A tyrosine in a loop just beyond a β-strand marks one end of the modelled binding site on a PepSY domain-containing protein from Macrococcus. The site comprises this strand and a neighbouring helix, and the binder was a 119-residue nanobody, numbered here sequentially along its chain.

Target sequence: MKKYQIIIPVIVVTGIIAYQLRHHMTMQHPETLLQQVLTNFDHVTGSAIVYEPEKQEKFGQISHIYRGIINTQDKDYEFTVDAYTGELIDTIEI

Starting nanobody: QVQLAETGGGLVQPGGARTLSCAASESISKFYSVGWYRQAPGKPRELVAEISSKGRPRYGDSLKGRFTISRDNAANTVNLQMNNLAPEDTALYYCNADYKWQGFYAQYWGQGTQVTVSS

Predicted complex (target, then binder):
């Protein structure tokens, strides 16, 4: 009988705790995150960020992101940034 | 496409004064705020001063009292009066304009004007 009991794995408990901590965080303000994103680019002439966050599902996880653009002297980019952590998720030259 | 042009930079002696001017290709009354940032070599860009469309100024924490920002709607410029300059004020000074619209936030930057404080 005990050999067939399923013990709730530590990974599941760890995942529940991480999920609850993320839910207690507040989204950072898009203007603040734009300033952080700018540090990844040189010779910026302009930028913009959309106020409305989006839900993004990748690899079975749901993230909240902001989208924006960066104009530089050389190239223009689209970016996505994590609304909670401020991590630059993606950049695409446009 | 908004363009910002800074003028008034150059070499100045310690204790001296200088006025920077930012001219915009569009009416400065359209922006939420227009202001000045500076960046010394090897340091992050920092707020010096900004002024809202209603004329409300805001200053960086360490710069209050020595610098004065003003807007001239007739000349379409935003000016930074810098007094009692010291070597630590040596930096590239950038004009910045913020645009807030329902749904997005945008900002524009000039190329910068160098202020160098040394004898």
């Amino acid at each position: 009988m005990k050999k067939y009991q399923i013990i709730i794995p530590v990974i599941v408990v760890t995942g529940i705790i991480a999920y609850q901590l993320r839910h207690h965080m507040t989204m950072q303000h898009p203007e603040t995150l734009l300033q952080q994103v700018l540090t990844n680019f040189d010779h910026v002439t302009g930028s913009a960020i959309v106020y409305e966050p989006e839900k993004q599902e990748k690899f079975g996880q749901i993230s909240h992101i902001y989208r924006g653009i960066i104009n530089t002297q050389d190239k223009d980019y689209e970016f996505t940034v994590d609304a909670y952590t401020g991590e630059l998720i993606d950049t695409i030259e446009i | 496409q908004v363009q910002l042009a800074e003028t008034g930079g150059g070499l100045v002696q310690p204790g001296g004064a200088r006025t920077l001017s930012c001219a915009a290709s569009e009416s400065i009354s359209k922006f939420y705020s227009v202001g000045w940032y500076r960046q010394a070599p090897g340091k992050p860009r920092e707020l010096v001063a900004e002024i809202s469309s209603k004329g409300r100024p805001r200053y960086g924490d360490s710069l209050k009292g020595r610098f004065t920002i003003s807007r001239d709607n007739a000349a379409n410029t935003v000016n930074l009066q810098m007094n009692n300059l010291a070597p630590e004020d040596t930096a590239l000074y950038y004009c910045n304009a913020d645009y807030k619209w329902q749904g997005f936030y945008a900002q524009y930057w000039g190329q910068g004007t160098q202020v160098t404080v040394s004898s």

All structures and effects on binding came from computational prediction, and none was measured.

Initially, the binder's Gly103, Tyr105 and Gln107 in CDR3 and framework Trp109 formed backbone hydrogen bonds with target Tyr51, Ile49, Ser47 and Thr45, respectively. Binder Tyr105 also lay against target Glu31, Leu34, Ile49 and Tyr51. Each variant was compared with its parent, the best design up to that point.

## Variant 1: K100L/F104I

The K100L/F104I variant was predicted to bind far more weakly than the parent. In CDR3, Lys100 had formed a salt bridge with target Glu31, which leucine cannot do, while Phe104 had only grazed target Ile49, Val50 and Tyr51. No reliable pose emerged.

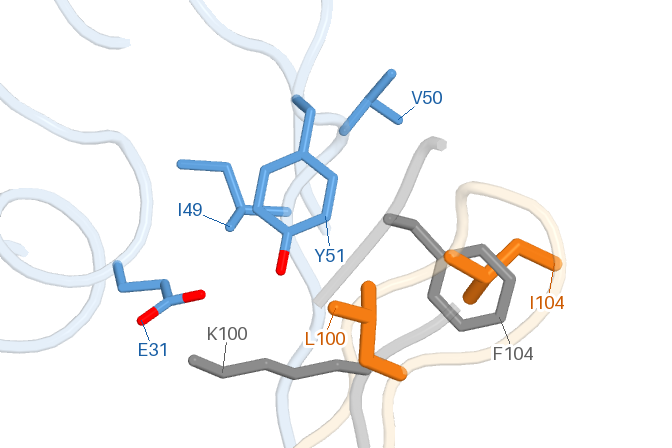
K100L/F104I laid onto the parent's pose near target Glu31, Ile49, Val50 and Tyr51, with old side chains gray, new ones orange and target residues blue. Here and below, any dashes link polar atoms that lie close in one sampled model; some don't hold up in repeat predictions, and the text doesn't count them.

## Variant 2: K100L/A106F

With K100L/A106F, the modelled interaction was severely undermined. The salt-bridging lysine was again removed, and the binder's Ala106, which had rested on target Ala48, became much bulkier. The complex could not be placed with confidence.

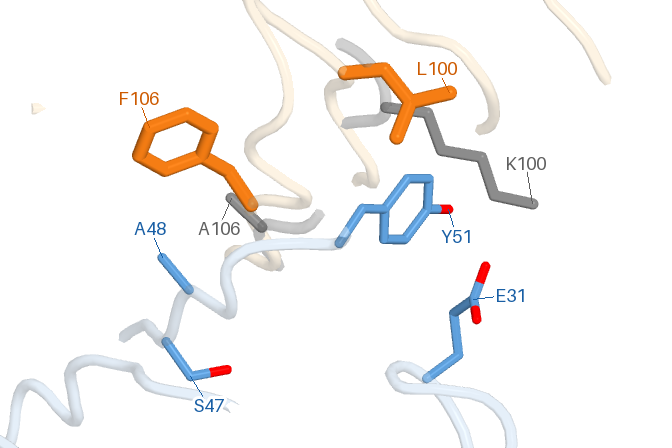
K100L/A106F with target Glu31, Ser47, Ala48 and Tyr51.

## Variant 3: K100L/Q107D

When the binder carried K100L/Q107D, its expected affinity fell sharply. Besides losing the lysine, it lost Gln107, which had contacted target Leu34 and hydrogen-bonded to target Ser47. The pose was too uncertain to reveal replacement contacts.

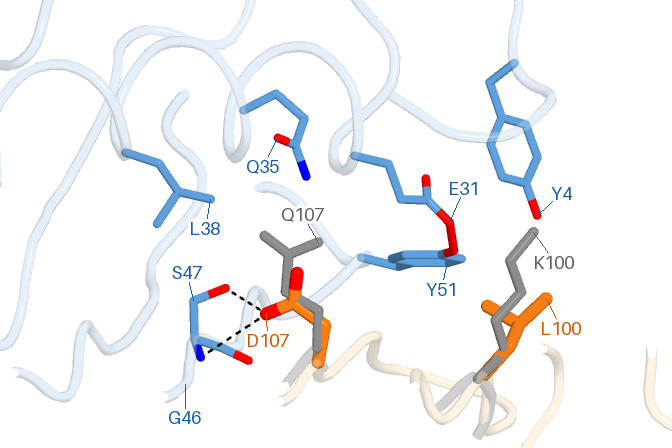
K100L/Q107D with target Glu31, Gln35, Leu38 and Ser47.

## Variant 4: F104I/Q107D

The F104I/Q107D variant underperformed the parent in predicted binding. It gave no dependable pose, but the decline was smaller than when either substitution had accompanied K100L, suggesting that the binder's Lys100 mattered in this parent.

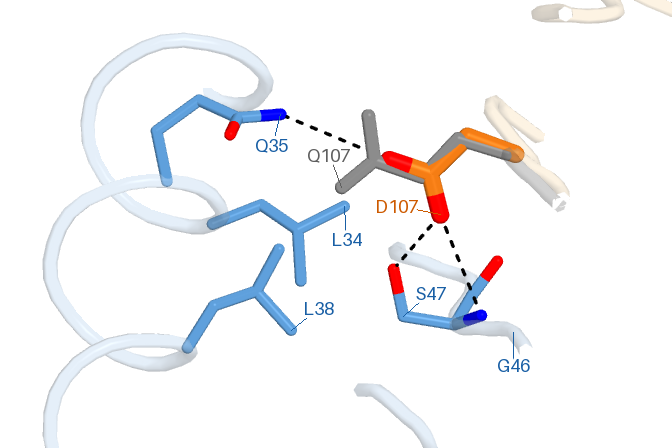
Q107D with target Leu34, Gln35, Leu38 and Ser47.

## Variant 5: F104V/Y105K

F104V/Y105K greatly weakened the computed interaction. The ring of binder Tyr105 had spanned the target's helix and strand, and a flexible, charged lysine was probably a poor match for Leu34 and Ile49 there. Without a credible pose, the effects of the two substitutions could not be separated.

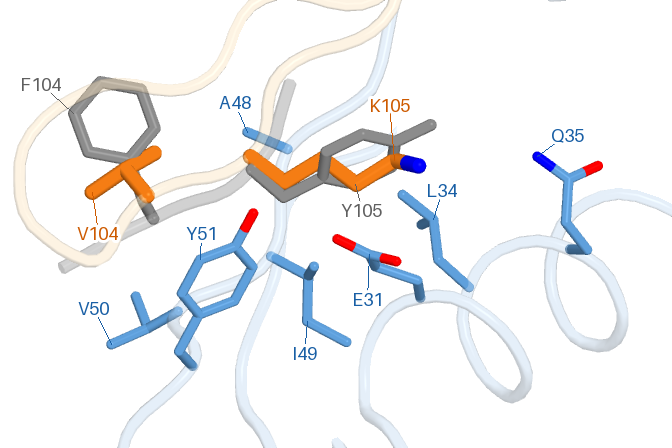
F104V/Y105K with target Glu31, Leu34, Ile49, Val50 and Tyr51.

## Variant 6: P57T/K100L

With P57T/K100L, predicted affinity dropped steeply, and the pose was unresolved. Pro57 in CDR2 had made no lasting target contact, so loss of the salt bridge to target Glu31 was the likelier cause, consistent with the earlier K100L variants.

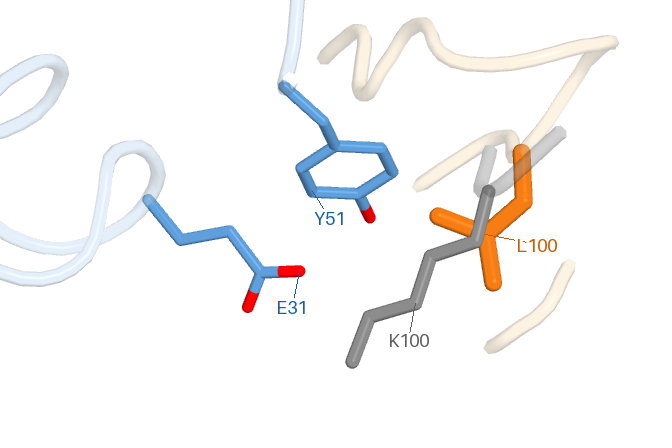
K100L laid onto the parent's pose beside target Glu31 and Tyr51.

## Variant 7: Y32D/F104I

The Y32D/F104I variant far outperformed the parent in modelled binding. Position 32 in CDR1 had no stable target contact before or after, and Ile104, like the phenylalanine, only brushed the target strand. Elsewhere, binder Lys100 gained packing on target Tyr51, and binder Trp109 on target Leu38 and Val44, while binder Ala106 lost its packing on target Ala48.

The benefit may therefore have been indirect, through better seating of CDR3, although neither substitution was tested alone. Both were carried forward in the new parent.

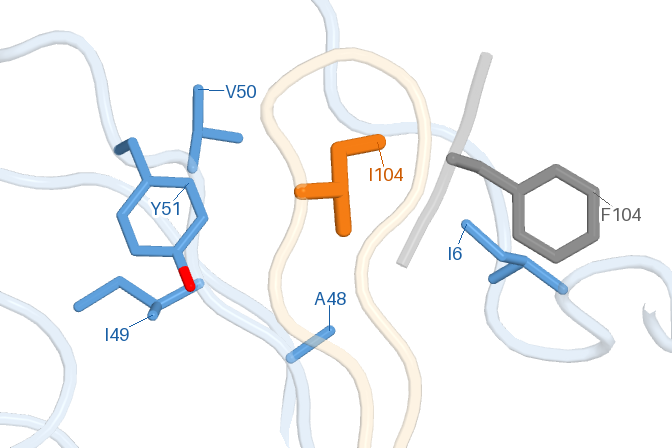
F104I, with the old binder laid onto the new pose, beside target Ala48, Ile49, Val50 and Tyr51.

## Variant 8: S27P/D32E

S27P/D32E strongly undermined the predicted interaction. Neither CDR1 position held a steady target contact in either design. Binder Gln107 gained packing on target Leu34, but binder Lys100 and Trp109 lost theirs on target Tyr51 and Gly46, respectively. These small changes did not readily explain so large a decline.

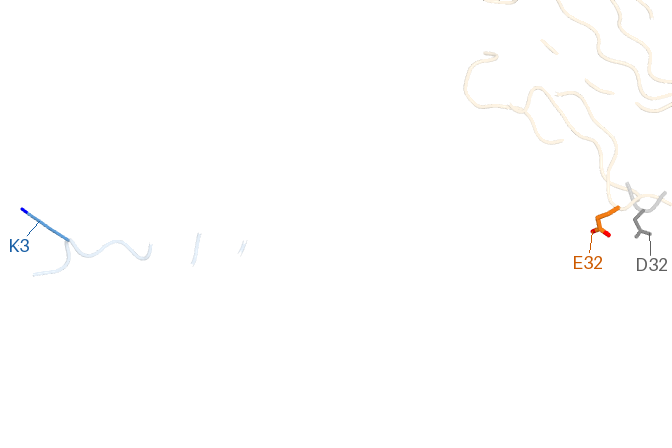
D32E with target Lys3.

## Variant 9: E26Y/Y108R

When the binder carried E26Y/Y108R, its computed affinity fell. Position 26 in CDR1 stayed out of steady contact. In CDR3, Tyr108 had skimmed target Thr45 and Gly46, whereas arginine packed on Gly46 and hydrogen-bonded to the backbone of target Ser47.

The pose shifted, restoring binder Ala106 against target Ala48 but costing binder Trp109 its packing on target Leu38, Val44 and Gly46. That largely hydrophobic loss may have outweighed the new bond.

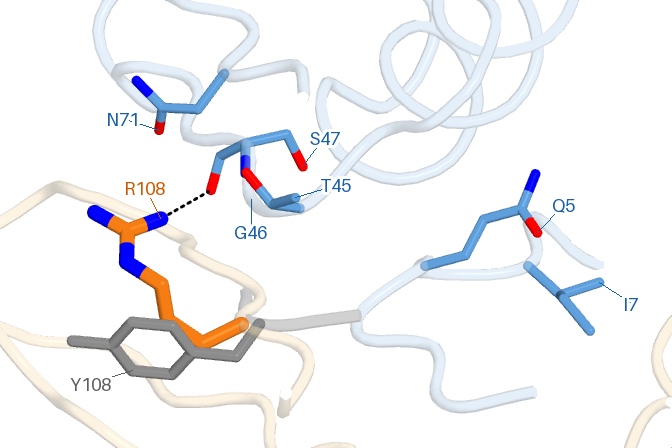
Y108R with target Thr45, Gly46 and Ser47.

## Variant 10: A106F/Q107D

The A106F/Q107D variant was predicted to bind better than the parent. Binder Phe106 lay against target Ala48, which alanine had scarcely reached. Binder Asp107 kept the backbone bond with target Ser47 but exchanged the side-chain bond to that serine for one to Gln35 on the target helix. Binder Trp109 lost packing on target Thr45 and Gly46.

Either the larger nonpolar surface or the link to the helix could have helped. Both substitutions had earlier appeared in weaker combinations, but this pair was retained as the new parent.

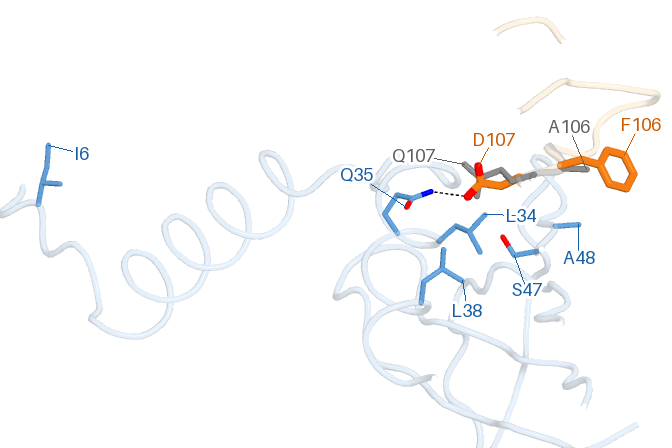
A106F/Q107D with target Leu34, Gln35, Ser47 and Ala48.

## Variant 11: G103I/Y105R

With G103I/Y105R, the modelled interaction was greatly weakened. Binder Ile103 added contacts with target Val50 and Glu52. Binder Arg105 formed a salt bridge with target Glu31 but lacked the tyrosine's packing on target Leu34 and Ile49. Binder Asp107 switched from target Gln35 to Ser47, and framework Tyr37 and Arg45 met the target helix. The added contacts apparently could not offset losing the ring, the glycine or both.

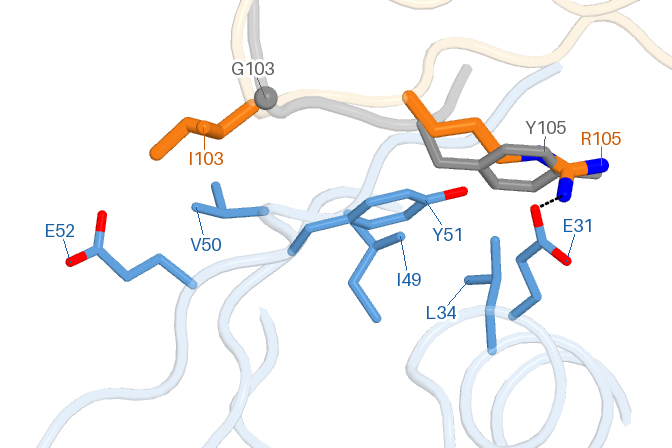
G103I/Y105R with target Glu31, Leu34, Ile49, Val50, Tyr51 and Glu52.

## Variant 12: Y105A/D107N

Y105A/D107N lowered expected affinity substantially. Both binder positions kept their backbone bonds, but Ala105 no longer reached target Leu34 or Ile49, and Asn107 made no bond to target Gln35. Binder Lys100 gained packing on target Glu31. Backbone pairing thus seemed insufficient without the side-chain contacts.

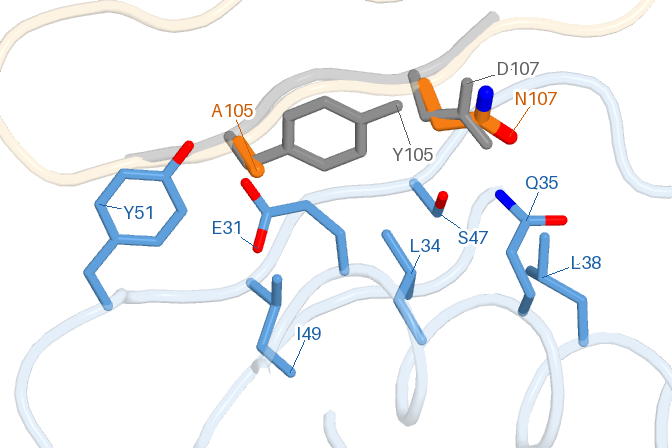
Y105A/D107N with target Leu34, Gln35, Ser47 and Ile49.

## Variant 13: K100L/D107L

The K100L/D107L variant paralleled the parent in predicted binding, and the parent was kept. In this parent, binder Lys100 packed on target Tyr51 with no salt bridge, a role that leucine could also fill. This may explain why K100L was now tolerated. Binder Leu107 traded the bond to target Gln35 for packing on target Leu34 and a further backbone hydrogen bond to target Ser47.

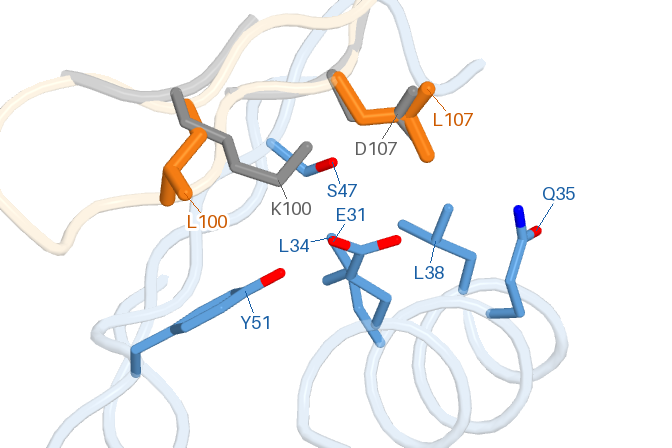
K100L/D107L with target Leu34, Gln35, Ser47 and Tyr51.

## Variant 14: F106W/D107E

F106W/D107E left the computed interaction essentially undisturbed. Binder Trp106 covered target Ala48 as phenylalanine had, and binder Glu107 bonded to both Gln35 and Ser47 of the target. Binder Trp109 also regained packing on target Thr45. The extra contacts brought no clear advantage, and neither substitution was adopted.

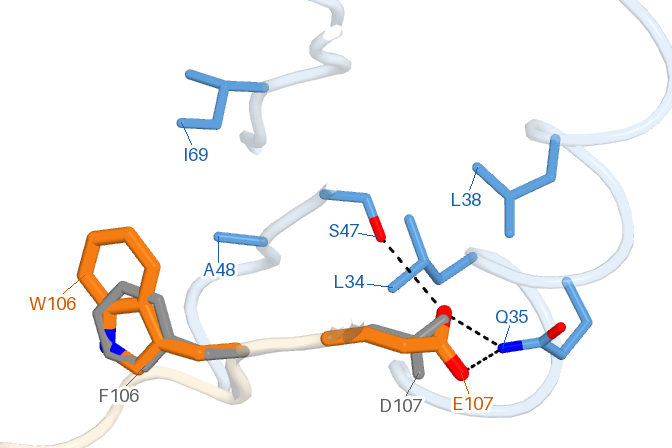
F106W/D107E with target Gln35, Ser47 and Ala48.

## Variant 15: G103M/Y105V

When the binder carried G103M/Y105V, predicted affinity fell heavily, and no trustworthy pose remained. Valine was probably too short to span target Leu34, Ile49 and Tyr51. Methionine may also have constrained the binder's loop where glycine had paired with the Tyr51 backbone.

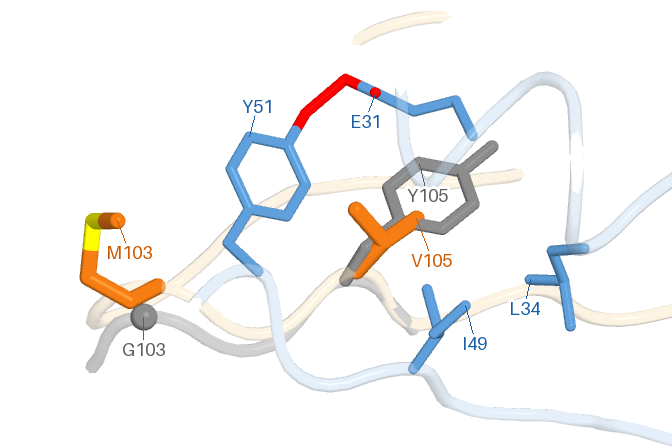
G103M/Y105V with target Glu31, Leu34, Ile49 and Tyr51.

## Variant 16: K100L/D107E

The K100L/D107E variant matched the parent in modelled binding and did not replace it. Binder Leu100 preserved the packing on target Tyr51, and binder Glu107 preserved the bonds to target Gln35 and the Ser47 backbone. Again, the positive charge at position 100 appeared dispensable.

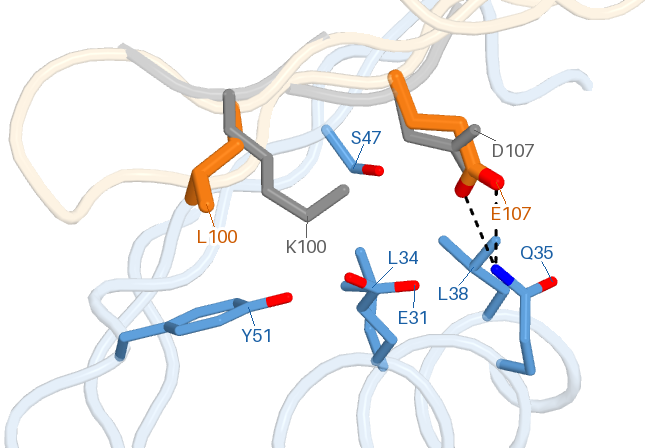
K100L/D107E with target Gln35, Ser47 and Tyr51.

## Variant 17: G103V/D107Y

With G103V/D107Y, the predicted interaction was badly undermined. Binder Val103 added contact with target Glu52, and binder Tyr107 packed on target Leu34 instead of bonding to Gln35. Framework Tyr37, Pro44 and Arg45 met the target helix, but binder Tyr105 lost target Glu31 and Leu34, and binder Lys100 lost target Tyr51. Added bulk at either position may have displaced the central tyrosine.

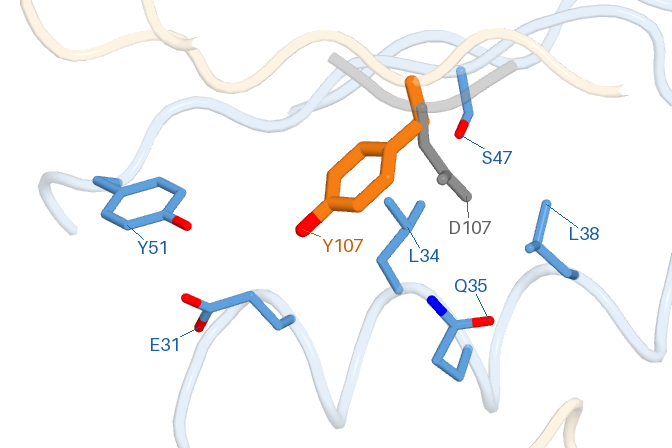
D107Y with target Glu31, Leu34, Gln35 and Ser47.

## Variant 18: Y105F/D107L

With Y105F/D107L, expected affinity held steady, and the parent was retained. Binder Phe105 reproduced the tyrosine's contacts, suggesting that the ring mattered more than the hydroxyl. Binder Leu107 again exchanged the bond to target Gln35 for packing on Leu34, and binder Tyr108 gained contact with target Gly46.

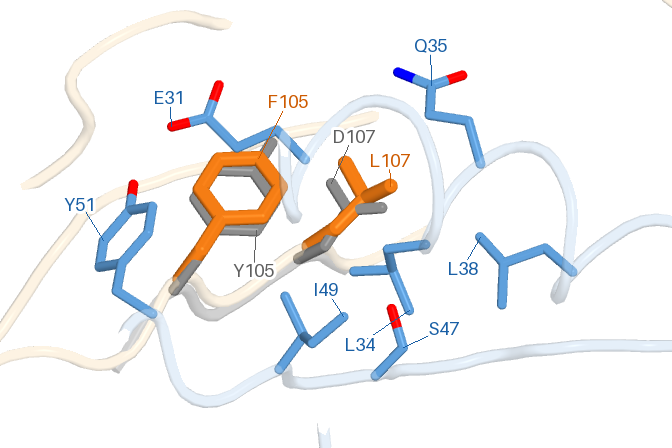
Y105F/D107L with target Glu31, Leu34, Ser47, Ile49 and Tyr51.

## Design preferences of the target

The best design was variant 10, carrying Y32D/F104I/A106F/Q107D. Its interface was modelled with confidence, and it was predicted to bind far better than the starting nanobody.

Final sequence: QVQLAETGGGLVQPGGARTLSCAASESISKFDSVGWYRQAPGKPRELVAEISSKGRPRYGDSLKGRFTISRDNAANTVNLQMNNLAPEDTALYYCNADYKWQGIYFDYWGQGTQVTVSS

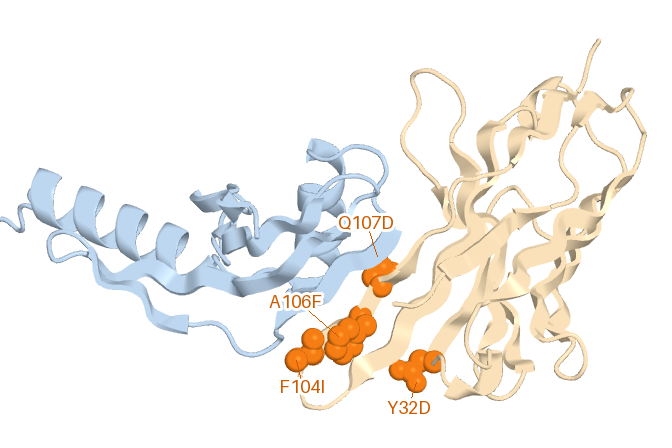
The final complex, with the target pale blue, the binder pale orange and side chains that differ from the start as orange spheres.

The predictions favored a binder whose backbone paired with target Thr45, Ser47, Ile49 and Tyr51, with an aromatic ring at position 105 spanning target Glu31, Leu34, Ile49 and Tyr51. Tyrosine or phenylalanine served there, whereas variants with lysine, arginine, alanine or valine all fared much worse. Glycine was favored at binder position 103, although its replacements were never tested alone.

Around this core, the favored binder had phenylalanine or tryptophan at 106 over target Ala48, and Trp109 against target Val44. Position 107 accepted an acid bonding to target Gln35 or a leucine against target Leu34. Position 100 accepted lysine or leucine against target Tyr51, but leucine was disfavored while the lysine still formed its salt bridge. Asp32 and Ile104 were favored as a pair despite making little direct contact. Above all, the predictions argued against gaining peripheral contacts at the expense of the hydrophobic packing of binder residues 105 and 109.